The site on this high-potential iron-sulfur protein from Alteromonadaceae poses a problem of mixed chemistry. It consists mostly of loops, in which acidic and basic side chains lie among nonpolar ones, so an antibody Fv must cover hydrophobic surface while accommodating charges of both signs. All structures here are models, and calculation, not experiment, decides whether a substitution strengthens, weakens or maintains binding.

Target sequence: MSHADRRKFLKMSGGALIGLTFSGVALRANAQEKVSPSDADAKALEYAEKSPVEGSTCSNCMYIDGAEGDAYRPCKAFAGRLVNSNGYCKIWVKLPG

Starting Fv: VH: QVQLQQSGPELVRPGASVKMSCKASGYNFTYFYMHWVKQRPGQALEWIGMIEPLTGETTLNQKFRGKATLNVDKSSNTAYMQLSSLTSEDSAVYYCARLLPPIHYWGQGTTLTVSS VL: DIQMTQSPASLSASVGETVTITCRASENKRILLTWYQQKQGKSPQLLVYNANNLAEGVPSRFSGSGSGTQFSLKINSLQPEDFGGYFCQHDDYDYITFGGGTKLEVK

Structure prediction before any mutation:
Amino acid sequence: MSHADRRKFLKMSGGALIGLTFSGVALRANAQEKVSPSDADAKALEYAEKSPVEGSTCSNCMYIDGAEGDAYRPCKAFAGRLVNSNGYCKIWVKLPG
Amino acid sequence: QVQLQQSGPELVRPGASVKMSCKASGYNFTYFYMHWVKQRPGQALEWIGMIEPLTGETTLNQKFRGKATLNVDKSSNTAYMQLSSLTSEDSAVYYCARLLPPIHYWGQGTTLTVSS
Amino acid sequence: DIQMTQSPASLSASVGETVTITCRASENKRILLTWYQQKQGKSPQLLVYNANNLAEGVPSRFSGSGSGTQFSLKINSLQPEDFGGYFCQHDDYDYITFGGGTKLEVK
């Protein structure tokens, strides 16, 4: 299992599984909040919900997390808050492979 | 205007524990991971781990499991690291850092001296 | 289990010379490569992020390059203030690893 897969697995099955009555929403509340382009940190990174750069989007960025195909996905650059998969920011780096 | 202000130097005996702090200001504390880094005199930096301030979820370098414990107090925008079972090998400068480009912020460092 | 091999460990050079420092990753993985300068007794200072992006306020005589497993920091026309410590940093999403460092000294 790759290092990234192990991390994703741990987030999905962490200690909250002891209390299986807990909602996953409560465990990932911050990660479910969408980044607003007007947020101070989003402005600093020049985050846009639609990429102005052909071929470069959040969906193929090194910082992306979450499931491929989801319209909004967690981003490490925003501590797990959701970015638009078609978005872009100035620290974009191509995800290998 | 972003600042990471670390607690002052510590002089402790072997076998003790120490807790050091890193107070963040000038940004939304829960929006960024907080990292901890060790540097012994004249040596390379060693990553200890990171913590998500909103959730308290941590990721530690395996070398520091059982040695370091990371916590936050969201109401005071303060990250904490506790080091246990101290030995002379733990004598170092310890940094907290926000390591998201294009700008990194590092605390000024906390010097820990473990001495009989 | 990514290891970063930084070379050289020490380097002597004169003002006006051009020097290159390298970092090699043990595996070709998801790598966010960073270069720092560290003066003695000070916190690290960001020079280059994501392999080749110059941080704000860093002189243009600094440049980063590389991809995959091989990365370089080049300093053109060394100035007196450039002598000190240099480190690379790798971030593979889950872990951060630092290179062993390079001490750049005046000849």
């Amino acid at each position: 299992m790759s290092h990234a897969d192990r991390r994703k697995f741990l987030k999905m099955s962490g200690g909250a599984l002891i209390g299986l009555t807990f909602s996953g929403v409560a465990l990932r509340a911050n990660a479910q909040e969408k980044v607003s382009p007007s947020d101070a940190d989003a402005k600093a990174l020049e985050y846009a919900e639609k990429s102005p750069v052909e071929g470069s989007t959040c969906s193929n960025c090194m910082y992306i997390d979450g499931a491929e195909g989801d319209a909004y996905r967690p981003c490490k650059a925003f501590a797990g808050r959701l970015v638009n998969s078609n978005g872009y920011c100035k620290i974009w780096v191509k995800l290998p492979g | 205007q972003v600042q990471l202000q670390q607690s002052g130097p510590e002089l402790v005996r072997p076998g003790a524990s120490v807790k050091m702090s890193c107070k963040a200001s000038g940004y939304n504390f829960t929006y960024f991971y907080m990292h901890w880094v060790k540097q012994r005199p004249g040596q390379a930096l060693e990553w200890i781990g990171m913590i998500e301030p909103l959730t308290g979820e941590t990721t530690l370098n395996q070398k520091f499991r059982g040695k370091a414990t990371l916590n936050v107090d969201k109401s005071s925008n303060t990250a904490y690291m506790q080091l246990s079972s101290l030995t002379s090998e733990d004598s170092a400068v310890y940094y907290c850092a926000r390591l998201l480009p294009p700008i990194h912020y590092w605390g000024q460092g906390t010097t820990l001296t473990v001495s009989s | 289990d990514i290891q970063m091999t930084q070379s050289p460990a020490s380097l002597s050079a004169s003002v006006g010379e051009t020097v290159t420092i390298t970092c090699r990753a043990s595996e070709n993985k998801r790598i966010l490569l960073t270069w720092y300068q560290q003066k003695q007794g000070k916190s690290p200072q960001l020079l280059v992020y994501n392999a080749n992006n110059l941080a704000e306020g860093v002189p243009s005589r600094f440049s980063g390059s590389g991809s995959g497993t091989q990365f370089s920091l080049k300093i053109n026309s060394l100035q007196p203030e450039d002598f000190g410590g240099y480190f690379c940093q790798h971030d593979d999403y889950d872990y951060i690893t630092f290179g062993g460092g390079t001490k750049l000294e005046v000849k």

Residues are numbered sequentially along each chain. The prefixes H: and L: mark the antibody's heavy and light chains, and unprefixed residues belong to the target. Each trial is compared with the parent sequence, the best design up to that point.

## Trial 1: H:Y31W

H:Y31, in CDR-H1, rests against D41 and R81. With tryptophan in its place, the predicted effect is negative. The indole keeps those contacts and also reaches D39, so covering more surface is not enough. The larger, less polar ring may suit this charged patch less well.

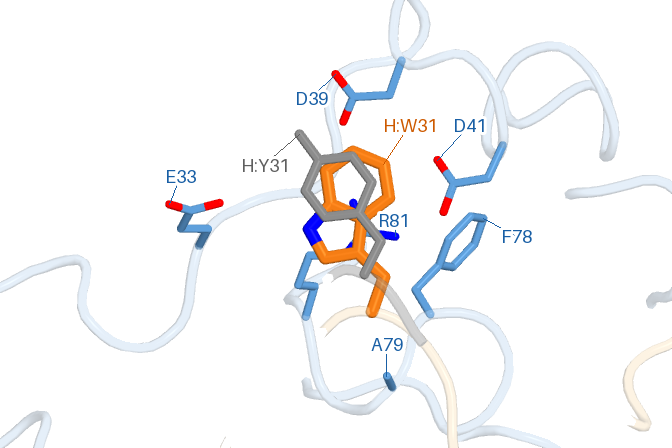
H:Y31W near D39, D41 and R81, with the old side chain gray, the new one orange and target residues blue. In every panel, a dashed line is a polar contact in that particular model; some don't hold up in repeat predictions, and the text doesn't count them.

## Trial 2: H:Y31 retained, L:R30E

L:R30, in CDR-L1, hydrogen-bonds to the backbone of M62 and I64 and lies against M62 and L95. Reversing its charge has a strongly negative predicted effect. The variant cannot be placed reliably, so its contacts are unknown. Glutamate probably fails to replace arginine as a donor to backbone carbonyls.

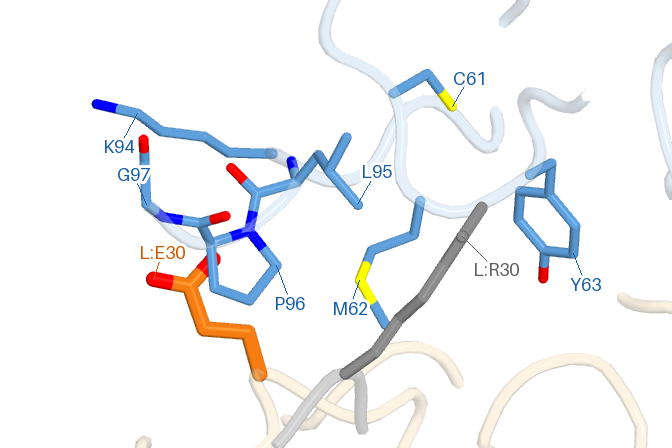
L:R30E near M62, Y63 and L95, with the variant superimposed on the earlier pose.

## Trial 3: L:Y93E

L:Y93, in CDR-L3, contacts D65 and K76, hydrogen-bonding to D65 and, through its backbone, to K76. The predicted effect of glutamate is negative. The model leaves its position uncertain, but losing the ring's nonpolar surface and bringing an acid toward D65 could outweigh any attraction to K76.

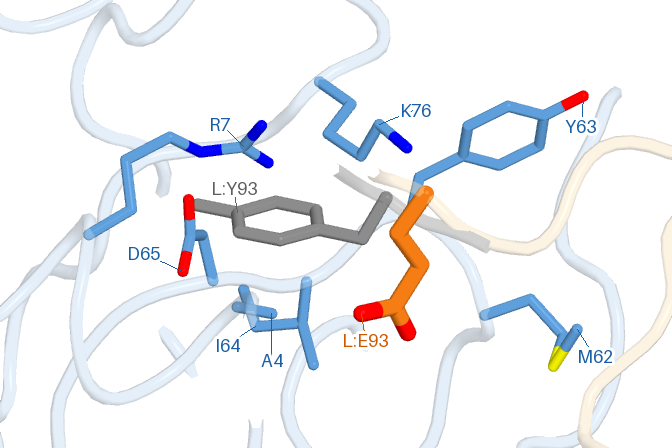
L:Y93E near M62, Y63, D65 and K76.

## Trial 4: L:R30G

This substitution removes the side chain that bonds to the M62 and I64 backbone. The predicted effect is negative, though less severe than with glutamate. The Fv repositions, L:G30 only grazes M62 and P96, and L:I31 meets V93. Together, the trials at this position suggest that arginine's bonds are useful and that an acid carries a further penalty.

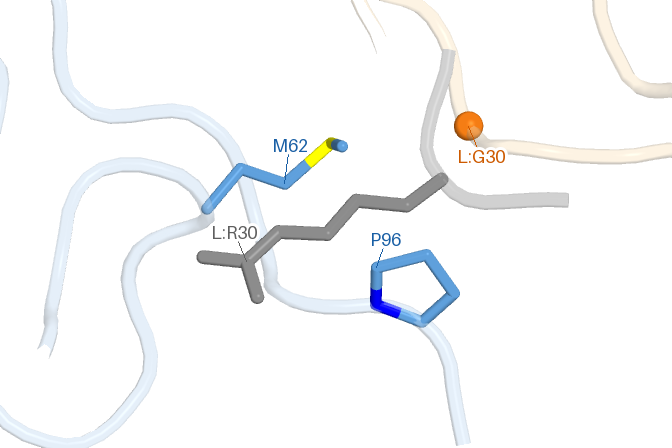
L:R30G near M62 and P96, with the old binder superimposed on the new pose.

## Trial 5: H:L100M/L:Y93D

H:L100, in CDR-H3, sits against A77 and I91, while L:Y93 engages D65 and K76. For the pair, the predicted effect is negative. In an altered pose, H:M100 contacts Y63 and A77 but not I91, L:D93 scarcely reaches K76, and L:R30 comes near the like charge of K76. The result is consistent with acids being unsuitable at L:93, although methionine may share the responsibility.

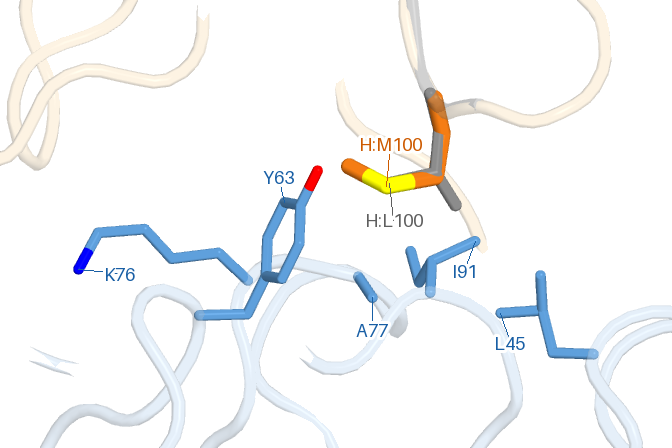
H:L100M near Y63, A77 and I91.

## Trial 6: H:Y31S

Serine replaces the ring that lies against D41 and R81, and the predicted effect is negative. As the binder adjusts, H:S31 hydrogen-bonds to these same residues. Such bonds compete with water and apparently do not make up for the ring's contact area.

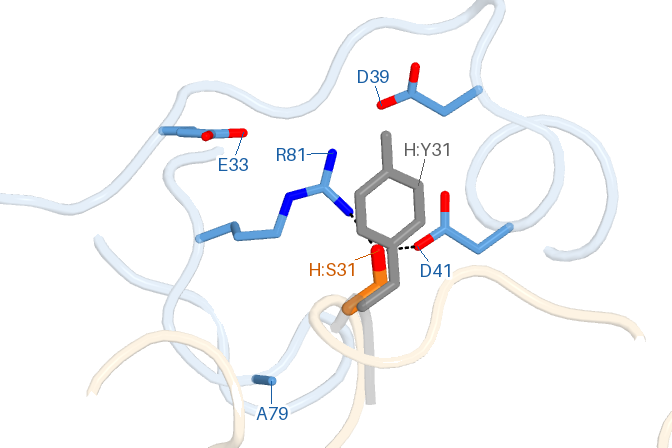
H:Y31S near D39, D41 and R81.

## Trial 7: H:F32Y

H:F32 contacts the helical residue D41. Adding a hydroxyl has a positive predicted effect, and H:F32Y enters the parent sequence. The pose changes, but H:Y32 still lies against D41 without a new hydrogen bond. The contacts do not explain the gain, though a more polar ring may be more comfortable beside a carboxylate.

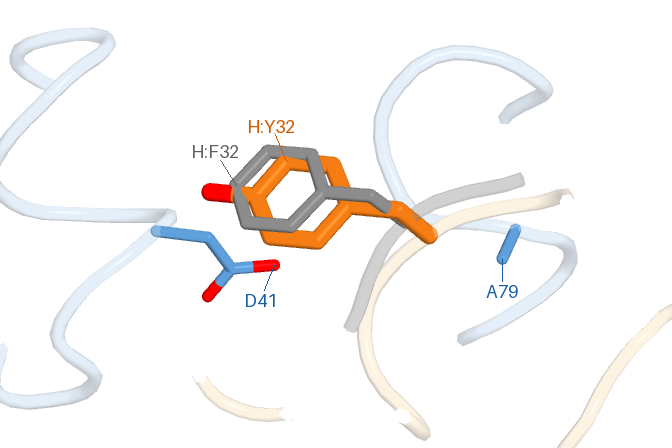
H:F32Y near D41 and A79.

## Trial 8: L:D94Q

L:D94, in CDR-L3, makes only marginal contact with R7. The predicted effect of glutamine is strongly negative. L:Q94 finds no stable partner, and the Fv moves. Although L:Y93 gains M62, L:R30 loses its bonds to the M62 and I64 backbone, and L:N50 loses its bond to Y63. The aspartate may help orient the light chain, through either its charge or the shape of its loop.

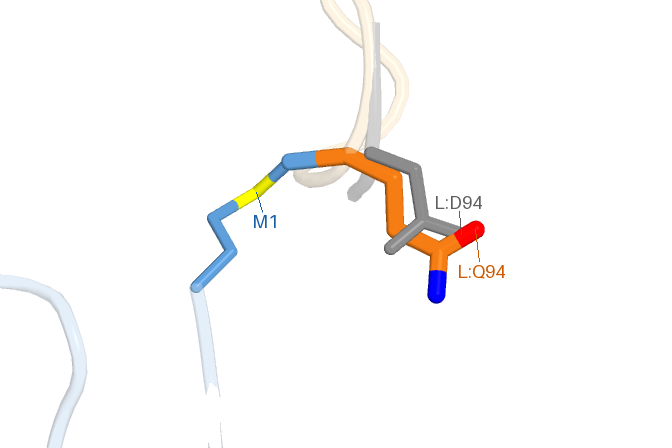
L:D94Q with target residue M1, the old binder superimposed on the new pose.

## Trial 9: H:E52N/L:Y93L

H:E52, in CDR-H2, only brushes A79, and L:Y93 contacts K76 and hydrogen-bonds to D65. Here the predicted effect is positive, and both substitutions are carried forward.

In the new pose, H:N52 hydrogen-bonds to the A79 backbone. L:L93 lies against M62, Y63 and K76 and bonds to K76 through its backbone. H:L54 gains contact with N30, while L:R30 and L:N50 lose bonds to the I64 and I91 backbone, respectively. A short amide suits exposed backbone and leucine suits a nonpolar patch, so either substitution, or both, could account for the gain.

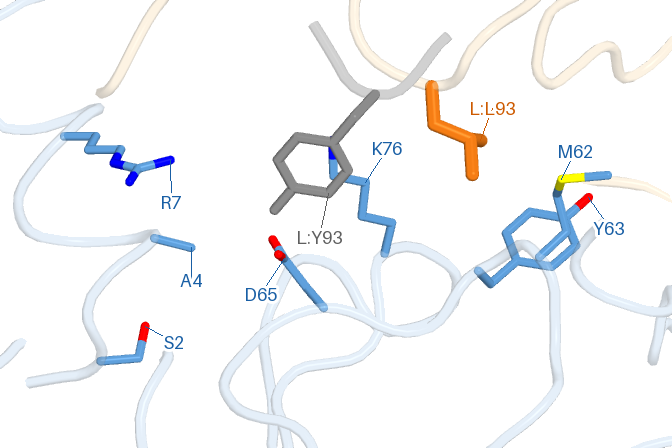
L:Y93L near M62, Y63, D65 and K76.

## Trial 10: H:Y31D

In the current parent sequence, H:Y31 contacts D39, D41 and R81. Aspartate gives a negative predicted effect. It forms a salt bridge and a backbone hydrogen bond with R81, but also sits close to D41. The accompanying movement restores the bond from L:N50 to I91 and separates H:L54 from N30. Repulsion from D41 and loss of the ring probably outweigh the salt bridge.

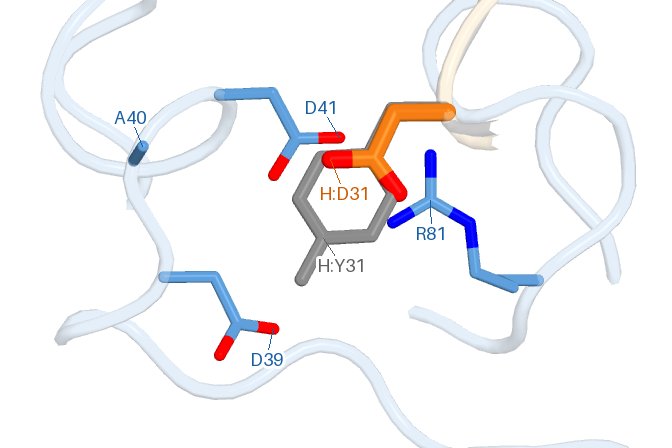
H:Y31D near D39, D41 and R81.

## Trial 11: H:L54G

H:L54, in CDR-H2, leans on N30. When glycine replaces it, the predicted effect is positive, and H:L54G joins the parent sequence. The Fv settles differently, with no persistent contact from H:G54. No new interaction explains the result; glycine may ease the loop's turn or remove a hydrophobic group from polar surroundings.

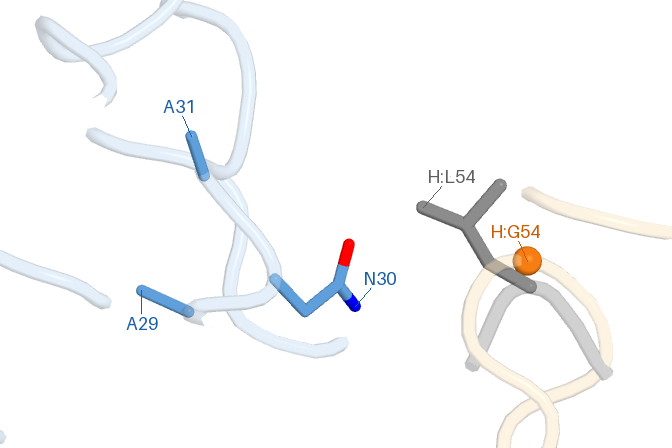
H:L54G near A29, N30 and A31.

## Trial 12: H:Y31G/L:L93I

H:Y31 contacts D41 and R81, and L:L93 covers M62, Y63 and K76; their backbones bond to R81 and K76, respectively. The combined predicted effect is strongly negative. The pose moves, and H:G31 retains only its backbone bond. L:I93 keeps Y63 and K76 but loses M62 and the backbone bond. Removing the ring and moving the side-chain branch could each be costly, and the trial does not separate them.

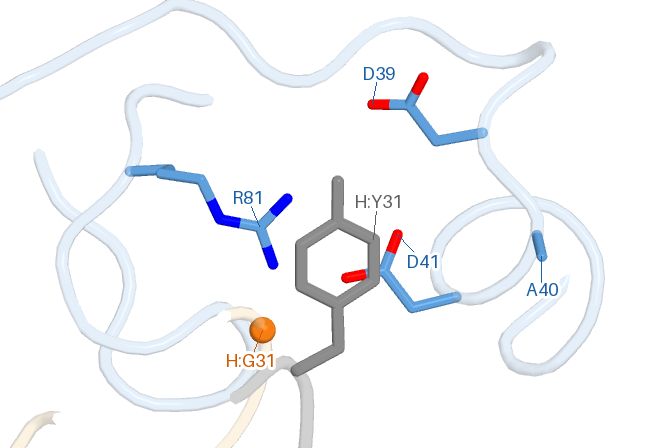
H:Y31G near D39, D41 and R81.

## Trial 13: H:Y33R/H:N52Q

H:Y33 lies against K76 and A79, and H:N52 bonds to the A79 backbone. A strongly negative predicted effect follows from changing both. In the rearranged complex, H:R33 approaches the positive charge of K76, H:Q52 hardly contacts A79, and L:L93 loses its backbone bond to K76. Charge repulsion and an overlong amide are both plausible causes.

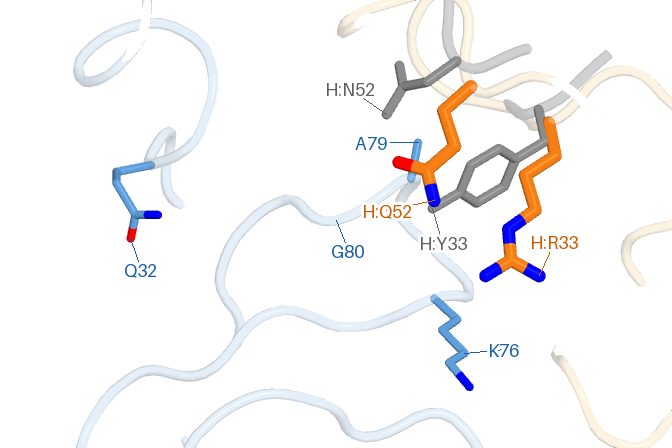
H:Y33R/H:N52Q near K76, A79 and G80.

## Trial 14: H:Y31D

Aspartate is tried in the updated parent sequence, where H:Y31 contacts D41 and R81 and bonds to R81 through its backbone. The predicted effect is again negative. H:D31 pairs with R81 but remains close to D41. With the change in pose, L:R30 regains I64 and L95, while L:L93 loses M62. The repeat supports the inference that a neutral ring suits these opposite charges better than an acid does.

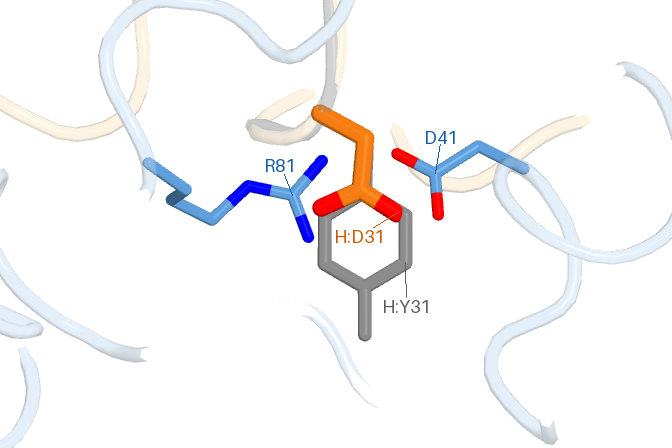
H:Y31D near D41 and R81, with the old binder superimposed on the new pose.

## Trial 15: H:N52L/L:L93Y

H:N52 bonds to the A79 backbone, and L:L93 contacts M62, Y63 and K76. Together, the substitutions have a negative predicted effect. H:L52 touches A79 but its side chain cannot hydrogen-bond, and L:Y93 lacks the M62 contact and the backbone bond to K76.

The binder also moves. H:P101 and H:P102 meet I91 and L:R30 bonds to I64, while H:Y33, H:L100 and L:L32 lose K76, I91 and V93, respectively. Undoing the interactions from trial 9 probably matters, but their separate contributions remain unresolved.

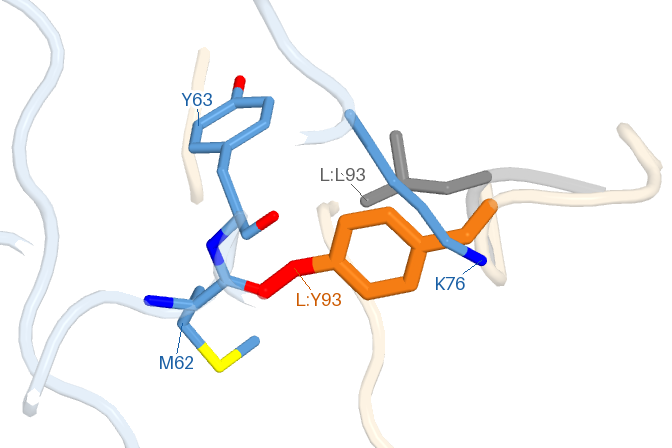
L:L93Y near M62, Y63 and K76, with the old binder superimposed on the new pose.

## Trial 16: H:P102I/L:L93A

H:P102, in CDR-H3, lightly touches L45, K90 and I91, while L:L93 spans M62, Y63 and K76. The predicted effect is strongly negative. H:I102 rests on L45 and K90, and L:A93 keeps M62 and Y63 but loses K76.

In the displaced pose, H:Y31 exchanges D41 for E33 and H:Y32 bonds to D41, while H:L100 loses I91 and L:N50 loses V93. Alanine may be too short, and proline may be needed to shape CDR-H3.

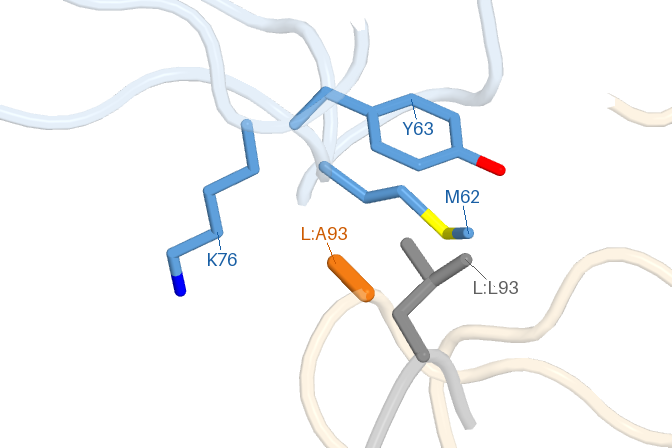
L:L93A near M62, Y63 and K76.

## Trial 17: H:Y32T

Threonine replaces the ring that contacts D41, with a negative predicted effect. H:T32 only skims A79. As the Fv reorients, H:Y31 bonds to E33 and H:I103 meets L45, but H:Y33 loses K76, L:N50 loses V93, and L:L93 loses its backbone bond to K76. A hydroxyl alone seems insufficient without the ring's reach.

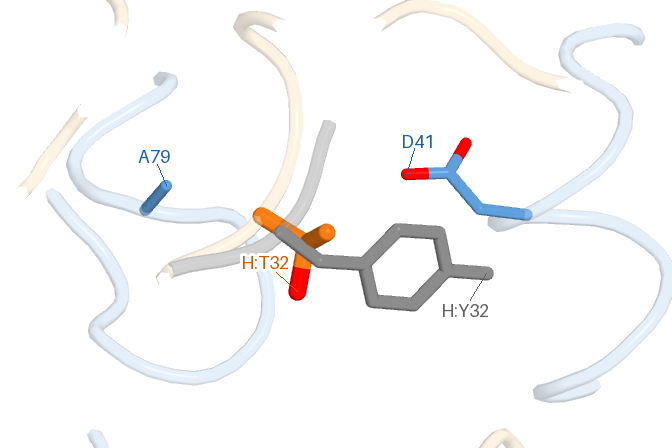
H:Y32T near D41 and A79.

## The resulting design

The best design is that of trial 11, carrying H:F32Y/H:E52N/H:L54G/L:Y93L. Its predicted binding is far better than that of the starting Fv, and its interface is modelled with confidence.

Final sequence: VH: QVQLQQSGPELVRPGASVKMSCKASGYNFTYYYMHWVKQRPGQALEWIGMINPGTGETTLNQKFRGKATLNVDKSSNTAYMQLSSLTSEDSAVYYCARLLPPIHYWGQGTTLTVSS VL: DIQMTQSPASLSASVGETVTITCRASENKRILLTWYQQKQGKSPQLLVYNANNLAEGVPSRFSGSGSGTQFSLKINSLQPEDFGGYFCQHDDLDYITFGGGTKLEVK

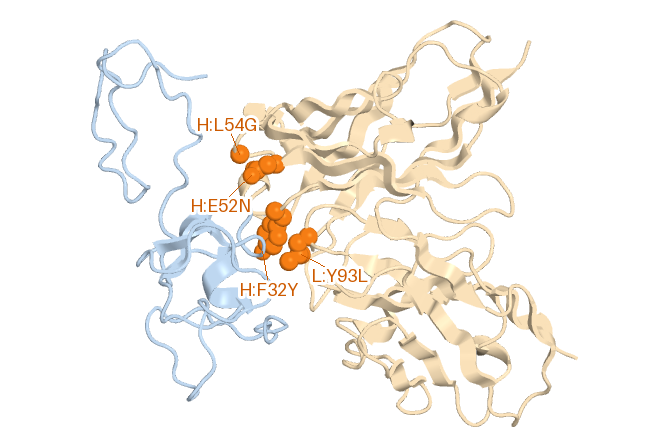
The final complex, with the target pale blue, the binder pale orange and side chains that differ from the start as orange spheres.

On the heavy chain, the predictions favor tyrosine at H:31 against D41 and R81, and at H:32 against D41. They favor glycine over leucine at H:54, with H:T55 contacting N30 in the final model. Support for H:Y33 against K76 and A79, a short amide at H:52 for the A79 backbone, H:L100 against Y63, A77 and I91, and proline at H:102 comes only from paired substitutions.

On the light chain, they favor arginine at L:30 for the M62 backbone and aspartate at L:94, which forms a salt bridge with K76 in the final model. Leucine at L:93 covers M62, Y63 and K76, though its benefit is never isolated. L:L32 and L:N50 complete the contact around V93 and remain untested.

The predictions disfavor acids at H:31, L:30 and L:93, small replacements for the rings at H:31 and H:32, tryptophan at H:31 and, more tentatively, a positive charge beside K76. Overall, they favor neutral rings over the charged patch, aliphatic side chains over the nonpolar one, and hydrogen bonds to the target's loop backbone.